The target is a bacterial DUF86 domain-containing protein.

Target sequence: MQRKTAKYLEDIREAAAAIREFVSGRSLADYRCDAMMRSAVERKFEIIGEAVRRIAAHDPETAARIGDQGRIISFRNVLIHGYDLIDDDEVWRVIHDHLPQLESDIGELLSGK

Starting binder sequence: MTPEQEAVARETAEKLVAKGIDFNDFELEIFATFAYRKEFGRPDEGLIASIEYLTRVYHELRQ

Predicted complex (target, then binder):
Amino acid sequence: MQRKTAKYLEDIREAAAAIREFVSGRSLADYRCDAMMRSAVERKFEIIGEAVRRIAAHDPETAARIGDQGRIISFRNVLIHGYDLIDDDEVWRVIHDHLPQLESDIGELLSGK
Amino acid sequence: MTPEQEAVARETAEKLVAKGIDFNDFELEIFATFAYRKEFGRPDEGLIASIEYLTRVYHELRQ
């Protein structure tokens, strides 16, 4: 694994862990009412999408092992360019339904297999 | 698909075209889902039709 790829994988792991911490003990109602938390989560998803995009550009074999990489990258584009159209409930769903698989994929890659 | 669902999908496609950015079909699906949830609540069978309609209209408007 290239040194750049390992760095990007670490960035993804750290951003995912931050999202977990931000929402720990919180409900959807809390998320709806806390603009600072929403902004922090969105920024971390933007970091994740950018890191995946960079891996895909420089190390496509590693990127192929990240499930849903295209959708992860697209989610970043939506958050950046569609900021006025974001549905907070859907972002909350993504945290709970999709983040665990990403964390699993990243953990496997960082463990060397 | 209801006239209201169709109107929301069309309005959303128009807003996306106006941004001047080339969105792929994954991005269009995400935006369609956002708009649908905002206006009609949790996704149901109507969402699939709205995604298809929004995607078609978006590409038609971009031609």
């Amino acid at each position: 694994m290239q040194r750049k790829t390992a760095k990007y994988l670490e960035d993804i792991r750290e951003a995912a862990a931050a999202i977990r911490e931000f929402v720990s003990g919180r409900s959807l109602a809390d998320y709806r009412c806390d603009a600072m938390m929403r902004s922090a989560v969105e920024r971390k998803f933007e970091i994740i999408g950018e890191a995946v995009r960079r891996i895909a550009a420089h190390d496509p074999e590693t990127a192929a092992r990240i499930g849903d990489q295209g959708r992860i990258i697209s989610f970043r584009n939506v958050l950046i360019h569609g900021y006025d159209l974001i549905d907070d409930d859907e972002v909350w769903r993504v945290i709970h339904d999709h983040l665990p698989q990403l964390e699993s994929d990243i953990g496997e890659l960082l463990s060397g297999k | 698909m209801t006239p209201e669902q169709e109107a929301v999908a069309r309005e959303t496609a128009e807003k996306l075209v106006a941004k001047g950015i080339d969105f792929n079909d994954f991005e269009l699906e995400i935006f369609a889902t956002f708009a649908y949830r905002k206006e009609f609540g949790r996704p149901d069978e109507g969402l699939i039709a709205s995604i298809e309609y929004l995607t078609r209209v978006y590409h038609e408007l971009r031609q």

Nothing here has been tested at the bench: every structure and every effect on binding is a model's prediction.

If Phe34→Asp goes into the binder, is the complex with the target more or less stable?

Result: Much less stable, by prediction, so the starting design remains the reference. Phe34, on the binder's second helix, rests against the target's Val78, Leu85, Ile86, Asp87 and Glu90. The variant has no reliable pose. Aspartate probably covers too little of this patch while bringing negative charge toward two acidic residues.

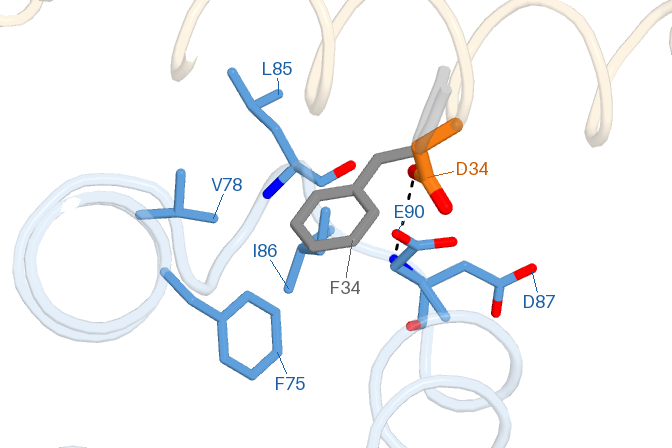
Phe34→Asp near the target's Val78, Leu85, Ile86, Asp87 and Glu90, with the old side chain gray, the new one orange and target residues blue. Dashes in these pictures mark polar contacts in a single prediction; the text goes by what most predictions agree on, which may be fewer bonds.

Is Glu29→Tyr a good idea or a bad idea for binding?

Result: A bad idea; predicted binding drops sharply. Glu29, also on the second helix, forms a salt bridge with the target's Arg71. Neutral tyrosine cannot replace that charge pairing, which may be why the model cannot place this variant with confidence.

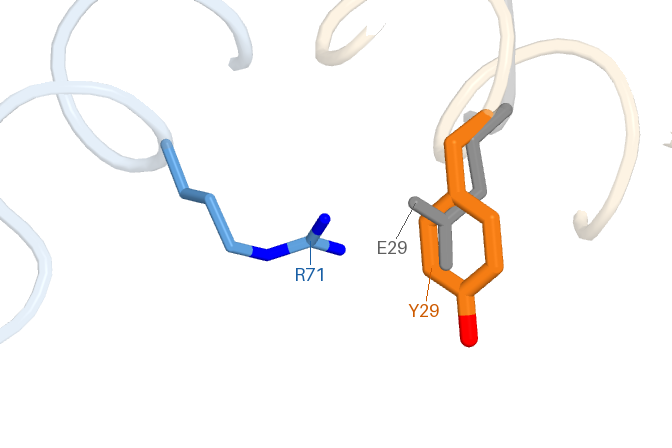
Glu29→Tyr beside the target's Arg71, with the variant laid onto the earlier design's pose.

Does the Phe26→Glu variant bind the target more tightly or more loosely than the reference?

Result: More loosely, the model predicts. Phe26, early in the second helix, lies against the target's Arg71. Glutamate might seem a natural partner for arginine, but no dependable pose emerges, suggesting that nonpolar contact serves better here than another charge.

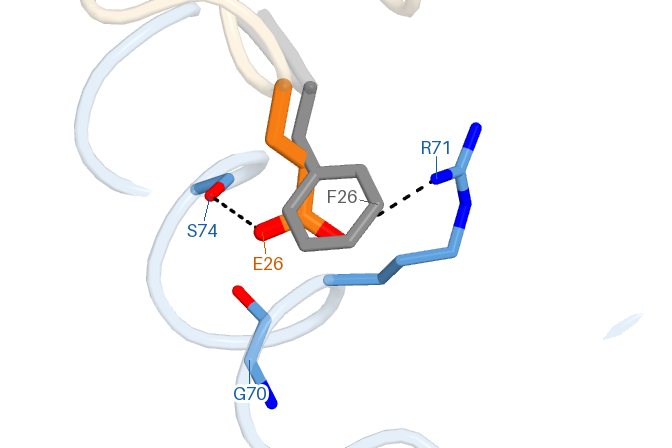
Phe26→Glu with the target's Gly70, Arg71 and Ser74.

What is the binding verdict on Pro43→Asp?

Result: Favorable, with much stronger predicted binding, and this variant becomes the reference. Neither residue at this loop position keeps steady contact with the target. However, the binder's neighboring Arg42 gains a salt bridge to the target's Glu90, while also approaching the like-charged Arg93. The benefit is probably indirect, perhaps because replacing rigid proline lets the loop settle differently.

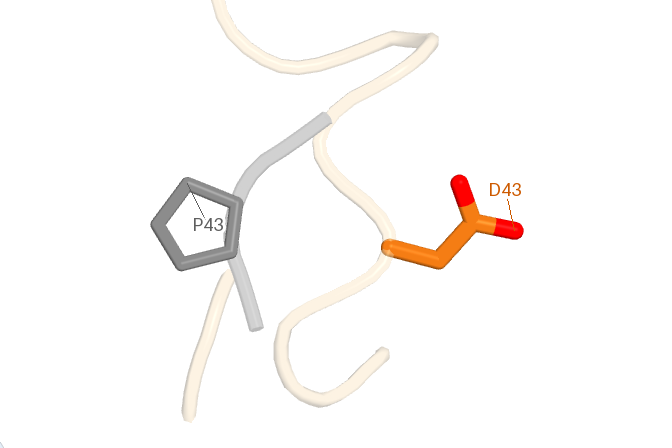
Pro43→Asp, with the old binder laid onto the new pose and no target residue near enough to draw.

Do Phe26→Gly and Arg37→Leu together reduce the binder's affinity for the target?

Result: Yes, predicted affinity falls steeply. In the reference, Phe26 covers the target's Gly70 and Arg71, while Arg37, farther along the second helix, leans on Glu90 and forms a salt bridge with it. The variant's placement is uncertain. Glycine removes a side chain and tends to loosen helices, and leucine removes a charge, but their effects cannot be separated.

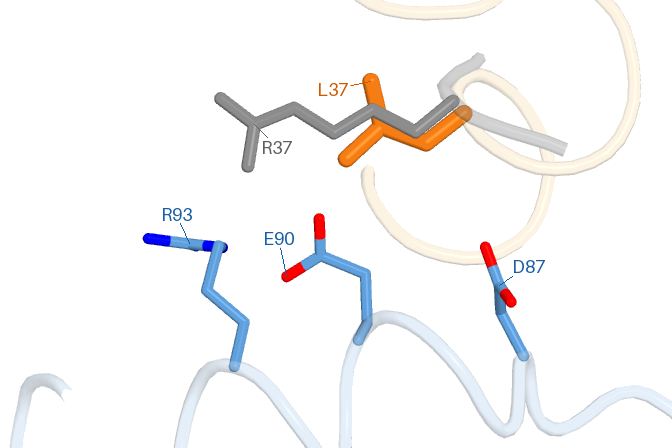
Arg37→Leu, one of the paired swaps, with the target's Asp87, Glu90 and Arg93.

With Phe26→Leu in the binder, is the complex more or less stable?

Result: Much less stable in the prediction. Leucine keeps the nonpolar character of the ring that lies on the target's Gly70 and Arg71, yet the model finds no convincing pose. The contacts do not explain so large a loss from so mild a swap.

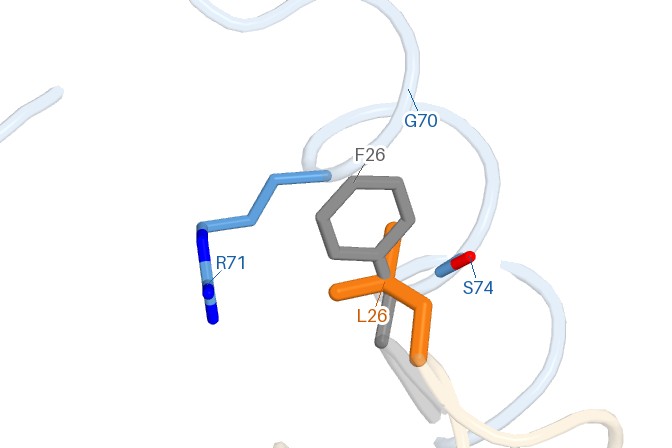
Phe26→Leu with the target's Gly70, Arg71 and Ser74.

Good idea or bad idea for binding: Phe34→Tyr?

Result: A bad idea, with a large computed loss. The reference's Phe34 fits against the target's Val78, Ile86, Asp87 and Glu90, whereas the tyrosine variant has no trustworthy pose. Tyrosine adds only a hydroxyl, so the site may lack room or a partner for a polar tip on a rigid ring.

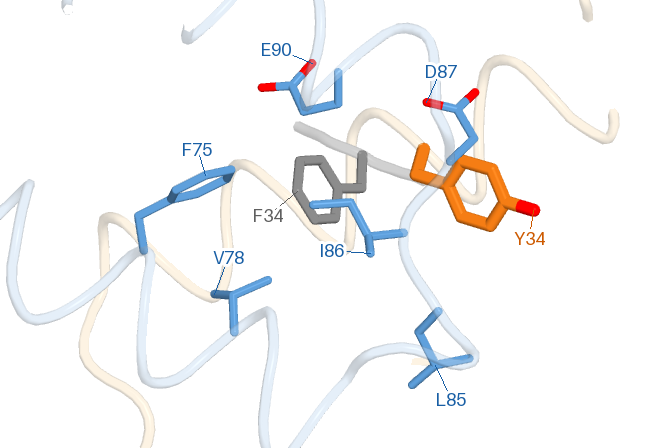
Phe34→Tyr among the target's Phe75, Val78, Leu85, Ile86, Asp87 and Glu90.

Now that the reference carries Asp43, does Glu29→Tyr make it bind more tightly or more loosely?

Result: Far more loosely, according to the model. The salt bridge to the target's Arg71 disappears, and Tyr29 finds no lasting contact in its place. The binder's Phe26 also loses touch with the target's Gly70. The charge pair may help hold this end of the helix down.

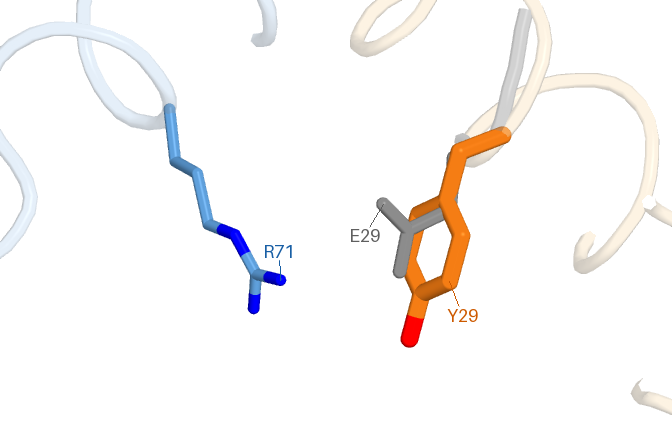
Glu29→Tyr beside the target's Arg71.

What is the verdict on Leu16→Met?

Result: Unfavorable, with much weaker predicted binding. Leu16, on the binder's first helix, nestles against Leu85 in a target loop, but methionine only grazes it. Both are hydrophobic, so leucine's branched shape seems to be what suits this spot.

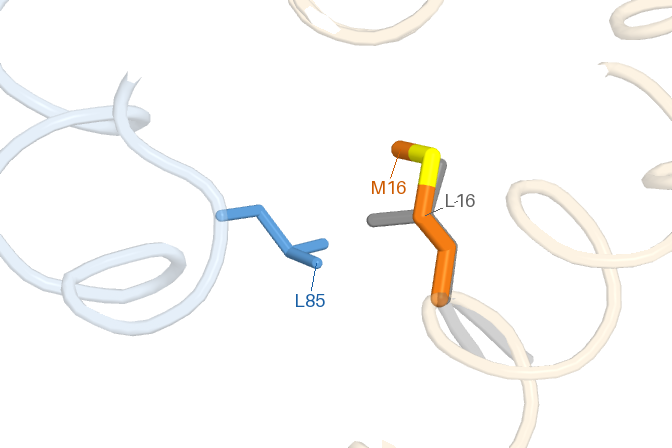
Leu16→Met beside the target's Leu85.

Does combining Glu29→Asp with Arg42→Gln reduce affinity?

Result: Yes, the computed affinity is lower. Asp29 keeps the salt bridge to the target's Arg71. Gln42, in the binder's loop, gives up arginine's bridge to the target's Glu90 along with its proximity to Arg93. The binder's Arg37 stops packing against Glu90, while its Phe34 picks up the target's Phe75. Either the shorter acid or the lost bridge could be responsible.

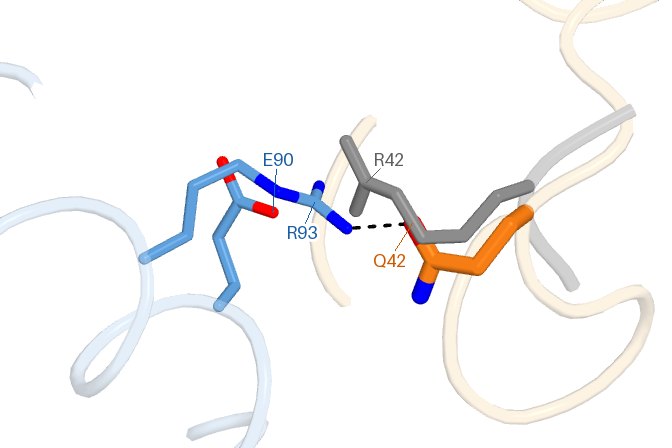
Arg42→Gln, one of the paired swaps, with the target's Glu90 and Arg93.

If Lys19→Arg and Phe34→Met both go into the binder, is the complex more or less stable?

Result: More stable, by prediction, and both swaps pass into the new reference. On the first helix, Arg19 keeps lysine's hydrogen bond to the backbone of the target's His81 and its salt bridge to Asp84, and adds contact with Leu85. Met34 lies on the target's Ile86, Asp87 and Glu90, though no longer on Val78. The target's Glu90 loses its bridge to the binder's Arg42 and its packing with Arg37. Arginine's broader tip or methionine's flexibility could help, but neither swap can be credited alone.

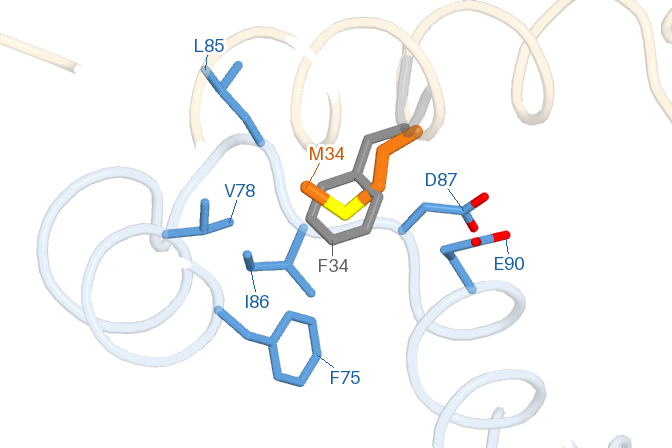
Phe34→Met, one of the paired swaps, among the target's Phe75, Val78, Leu85, Ile86, Asp87 and Glu90.

Is Arg19→Asn a good or a bad idea for binding?

Result: A bad one; modelled binding falls a long way. Asparagine preserves the hydrogen bond to the backbone of the target's His81 but loses the Asp84 salt bridge and the Leu85 contact. New contact between the binder's Arg42 and the target's Arg93 does not compensate. Position 19 appears to need length and positive charge.

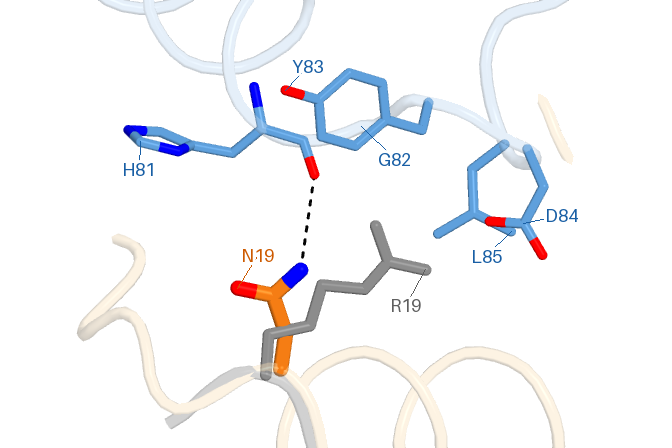
Arg19→Asn alongside the target's His81, Gly82, Tyr83, Asp84 and Leu85.

Does the Arg37→Tyr variant bind more tightly or more loosely than the reference?

Result: Neither; it is predicted to bind about as well, and the reference keeps Arg37. Tyrosine trades the salt bridge with the target's Glu90 for packing against it, and removes a positive charge near Arg93. The binder's Arg42 now bridges to Glu90, and its Lys38 touches the target's Asp87 and hydrogen-bonds to the Ile86 backbone. Gains and losses seem to cancel.

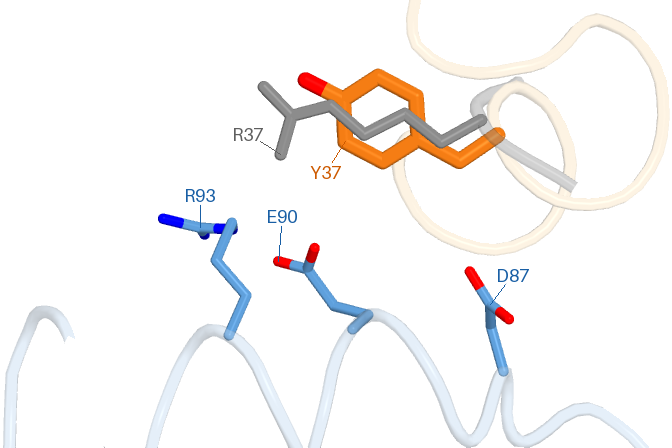
Arg37→Tyr with the target's Asp87, Glu90 and Arg93.

What is the binding verdict on Asn24→Ala?

Result: Unfavorable, as predicted binding weakens. Asn24, in the loop before the binder's second helix, hydrogen-bonds to the target's Ser74, while alanine makes no stable contact. The missing bond may account for the loss, though asparagine could also be helping to start the helix.

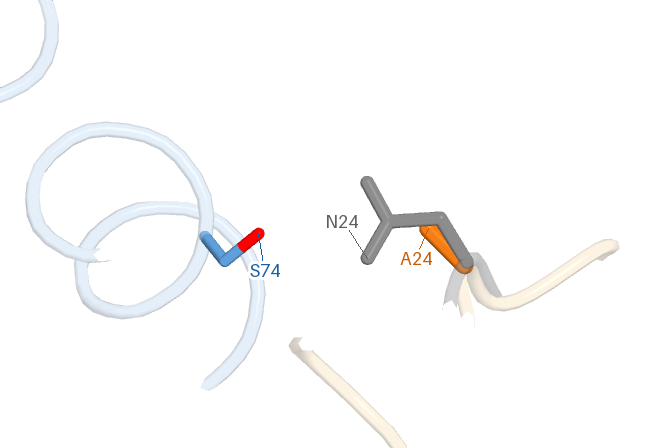
Asn24→Ala beside the target's Ser74.

Does Glu29→Asp on its own reduce affinity for the target?

Result: Yes, the model expects it to. Both acids form a salt bridge with the target's Arg71, so the contacts alone do not explain the drop. Aspartate is shorter and less suited to helices, which may strain the pairing. This swap could also have contributed to the earlier loss alongside Arg42→Gln.

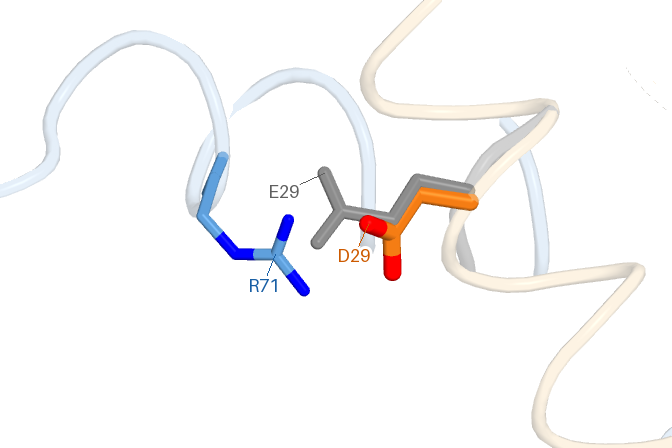
Glu29→Asp beside the target's Arg71.

If the binder takes Met34→Ala, is the complex more or less stable?

Result: Far less stable, as computed. Methionine reaches across the target's Ile86, Asp87 and Glu90, whereas alanine merely brushes Leu85 and Asp87. Taken with the aspartate and tyrosine variants, this suggests that the site needs a side chain that is both sizable and nonpolar.

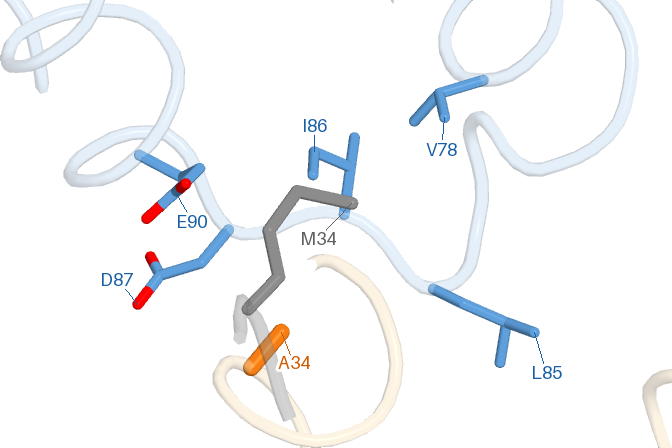
Met34→Ala among the target's Val78, Leu85, Ile86, Asp87 and Glu90.

With Arg19 and Met34 in place, is Phe26→Leu a good idea or a bad idea?

Result: A good idea; predicted affinity rises, and this variant becomes the reference. Leucine covers the target's Gly70 and Arg71 as phenylalanine does, although the binder's Asn24 loses its hydrogen bond to the target's Ser74. These contacts offer no clear reason for the gain. The same swap fares very poorly alongside Lys19 and Phe34, so its value seems to depend on the rest of the binder.

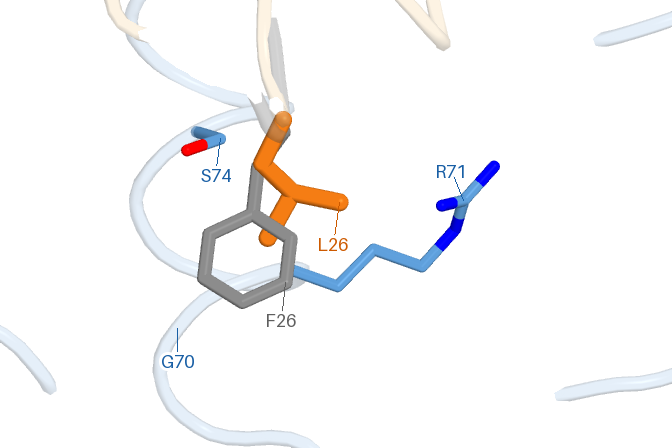
Phe26→Leu with the target's Gly70, Arg71 and Ser74.

Does a variant with Arg19→Asp and Glu27→Arg bind more tightly or more loosely than the reference?

Result: Much more loosely, in the model. Both swaps reverse a charge, and no credible pose results. Arg19 pairs with the target's Asp84, which aspartate would be expected to repel. Glu27, on the second helix, sits against the target's Ser74, Asn77 and Val78 and hydrogen-bonds to Asn77, a fit that bulkier arginine may disrupt. The share of each swap is unknown.

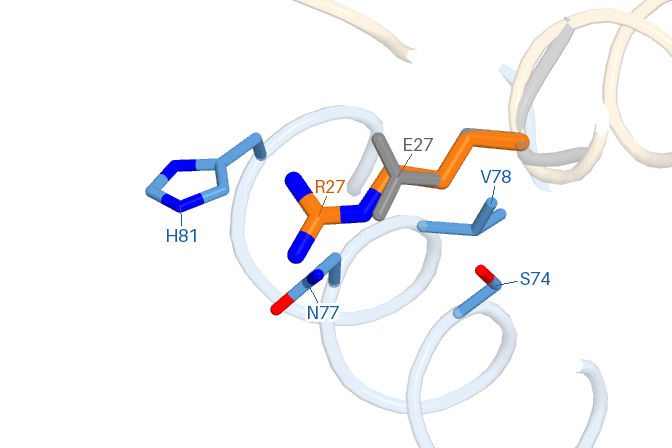
Glu27→Arg, one of the paired swaps, near the target's Ser74, Asn77, Val78 and His81, with the variant laid onto the earlier design's pose.

What is the verdict on Phe23→Tyr?

Result: Unfavorable, with a large predicted loss, so the reference stands. Phe23, in the loop between the binder's first two helices, rests on the target's His81. Tyrosine keeps that contact and adds a hydrogen bond to the His81 backbone, while the binder's Arg19 gains contact with the target's Tyr83. The contacts leave the loss unexplained, and show that an extra hydrogen bond need not improve a design.

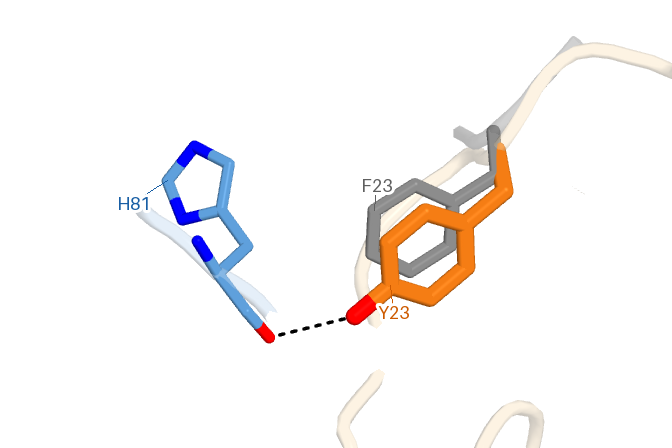
Phe23→Tyr beside the target's His81.

The best design overall carries Lys19→Arg, Phe26→Leu, Phe34→Met and Pro43→Asp. It is predicted to bind far better than the starting design, and its interface is modelled with confidence.

Final binder sequence: MTPEQEAVARETAEKLVARGIDFNDLELEIFATMAYRKEFGRDDEGLIASIEYLTRVYHELRQ

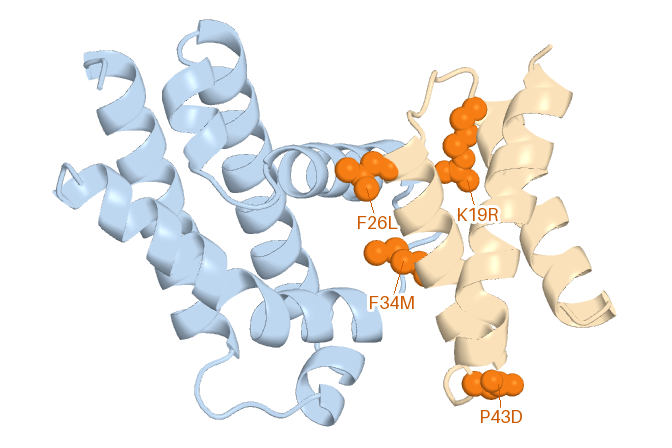
The whole final complex, with the target pale blue, the binder pale orange and side chains that differ from the start as orange spheres.

The predictions favor a binder with a nonpolar center flanked by well-matched charges. In that center, the binder's Ile30 and Phe31, never varied here, cover the target's Val78 and nearby Phe75, Gly82 and Leu85. Position 34 does best with methionine or phenylalanine, and in the final model Met34 touches the target's Val78, Ile86, Asp87 and Glu90. Branched Leu16 suits the target's Leu85, and the binder's Ile21 and Phe23 rest on the target's His81. Position 26 prefers a nonpolar side chain over the target's Gly70 and Arg71, with the choice of leucine or phenylalanine depending on its surroundings.

Around the edge, the model favors a long, positive side chain at binder position 19 for the target's Asp84, and glutamate at 29 for the target's Arg71. Asn24 is worth keeping, as is Glu27 against the target's Asn77, though Glu27 is only varied as part of a pair. Position 37, beside the target's Glu90, accepts arginine or tyrosine, and aspartate is strongly preferred to proline at 43 despite making no steady contact.

The predictions argue against small or acidic side chains at binder position 34, tyrosine at 23, 29 or 34, methionine at 16, glutamate at 26, aspartate at 29, and loss of the long, positive side chain at 19.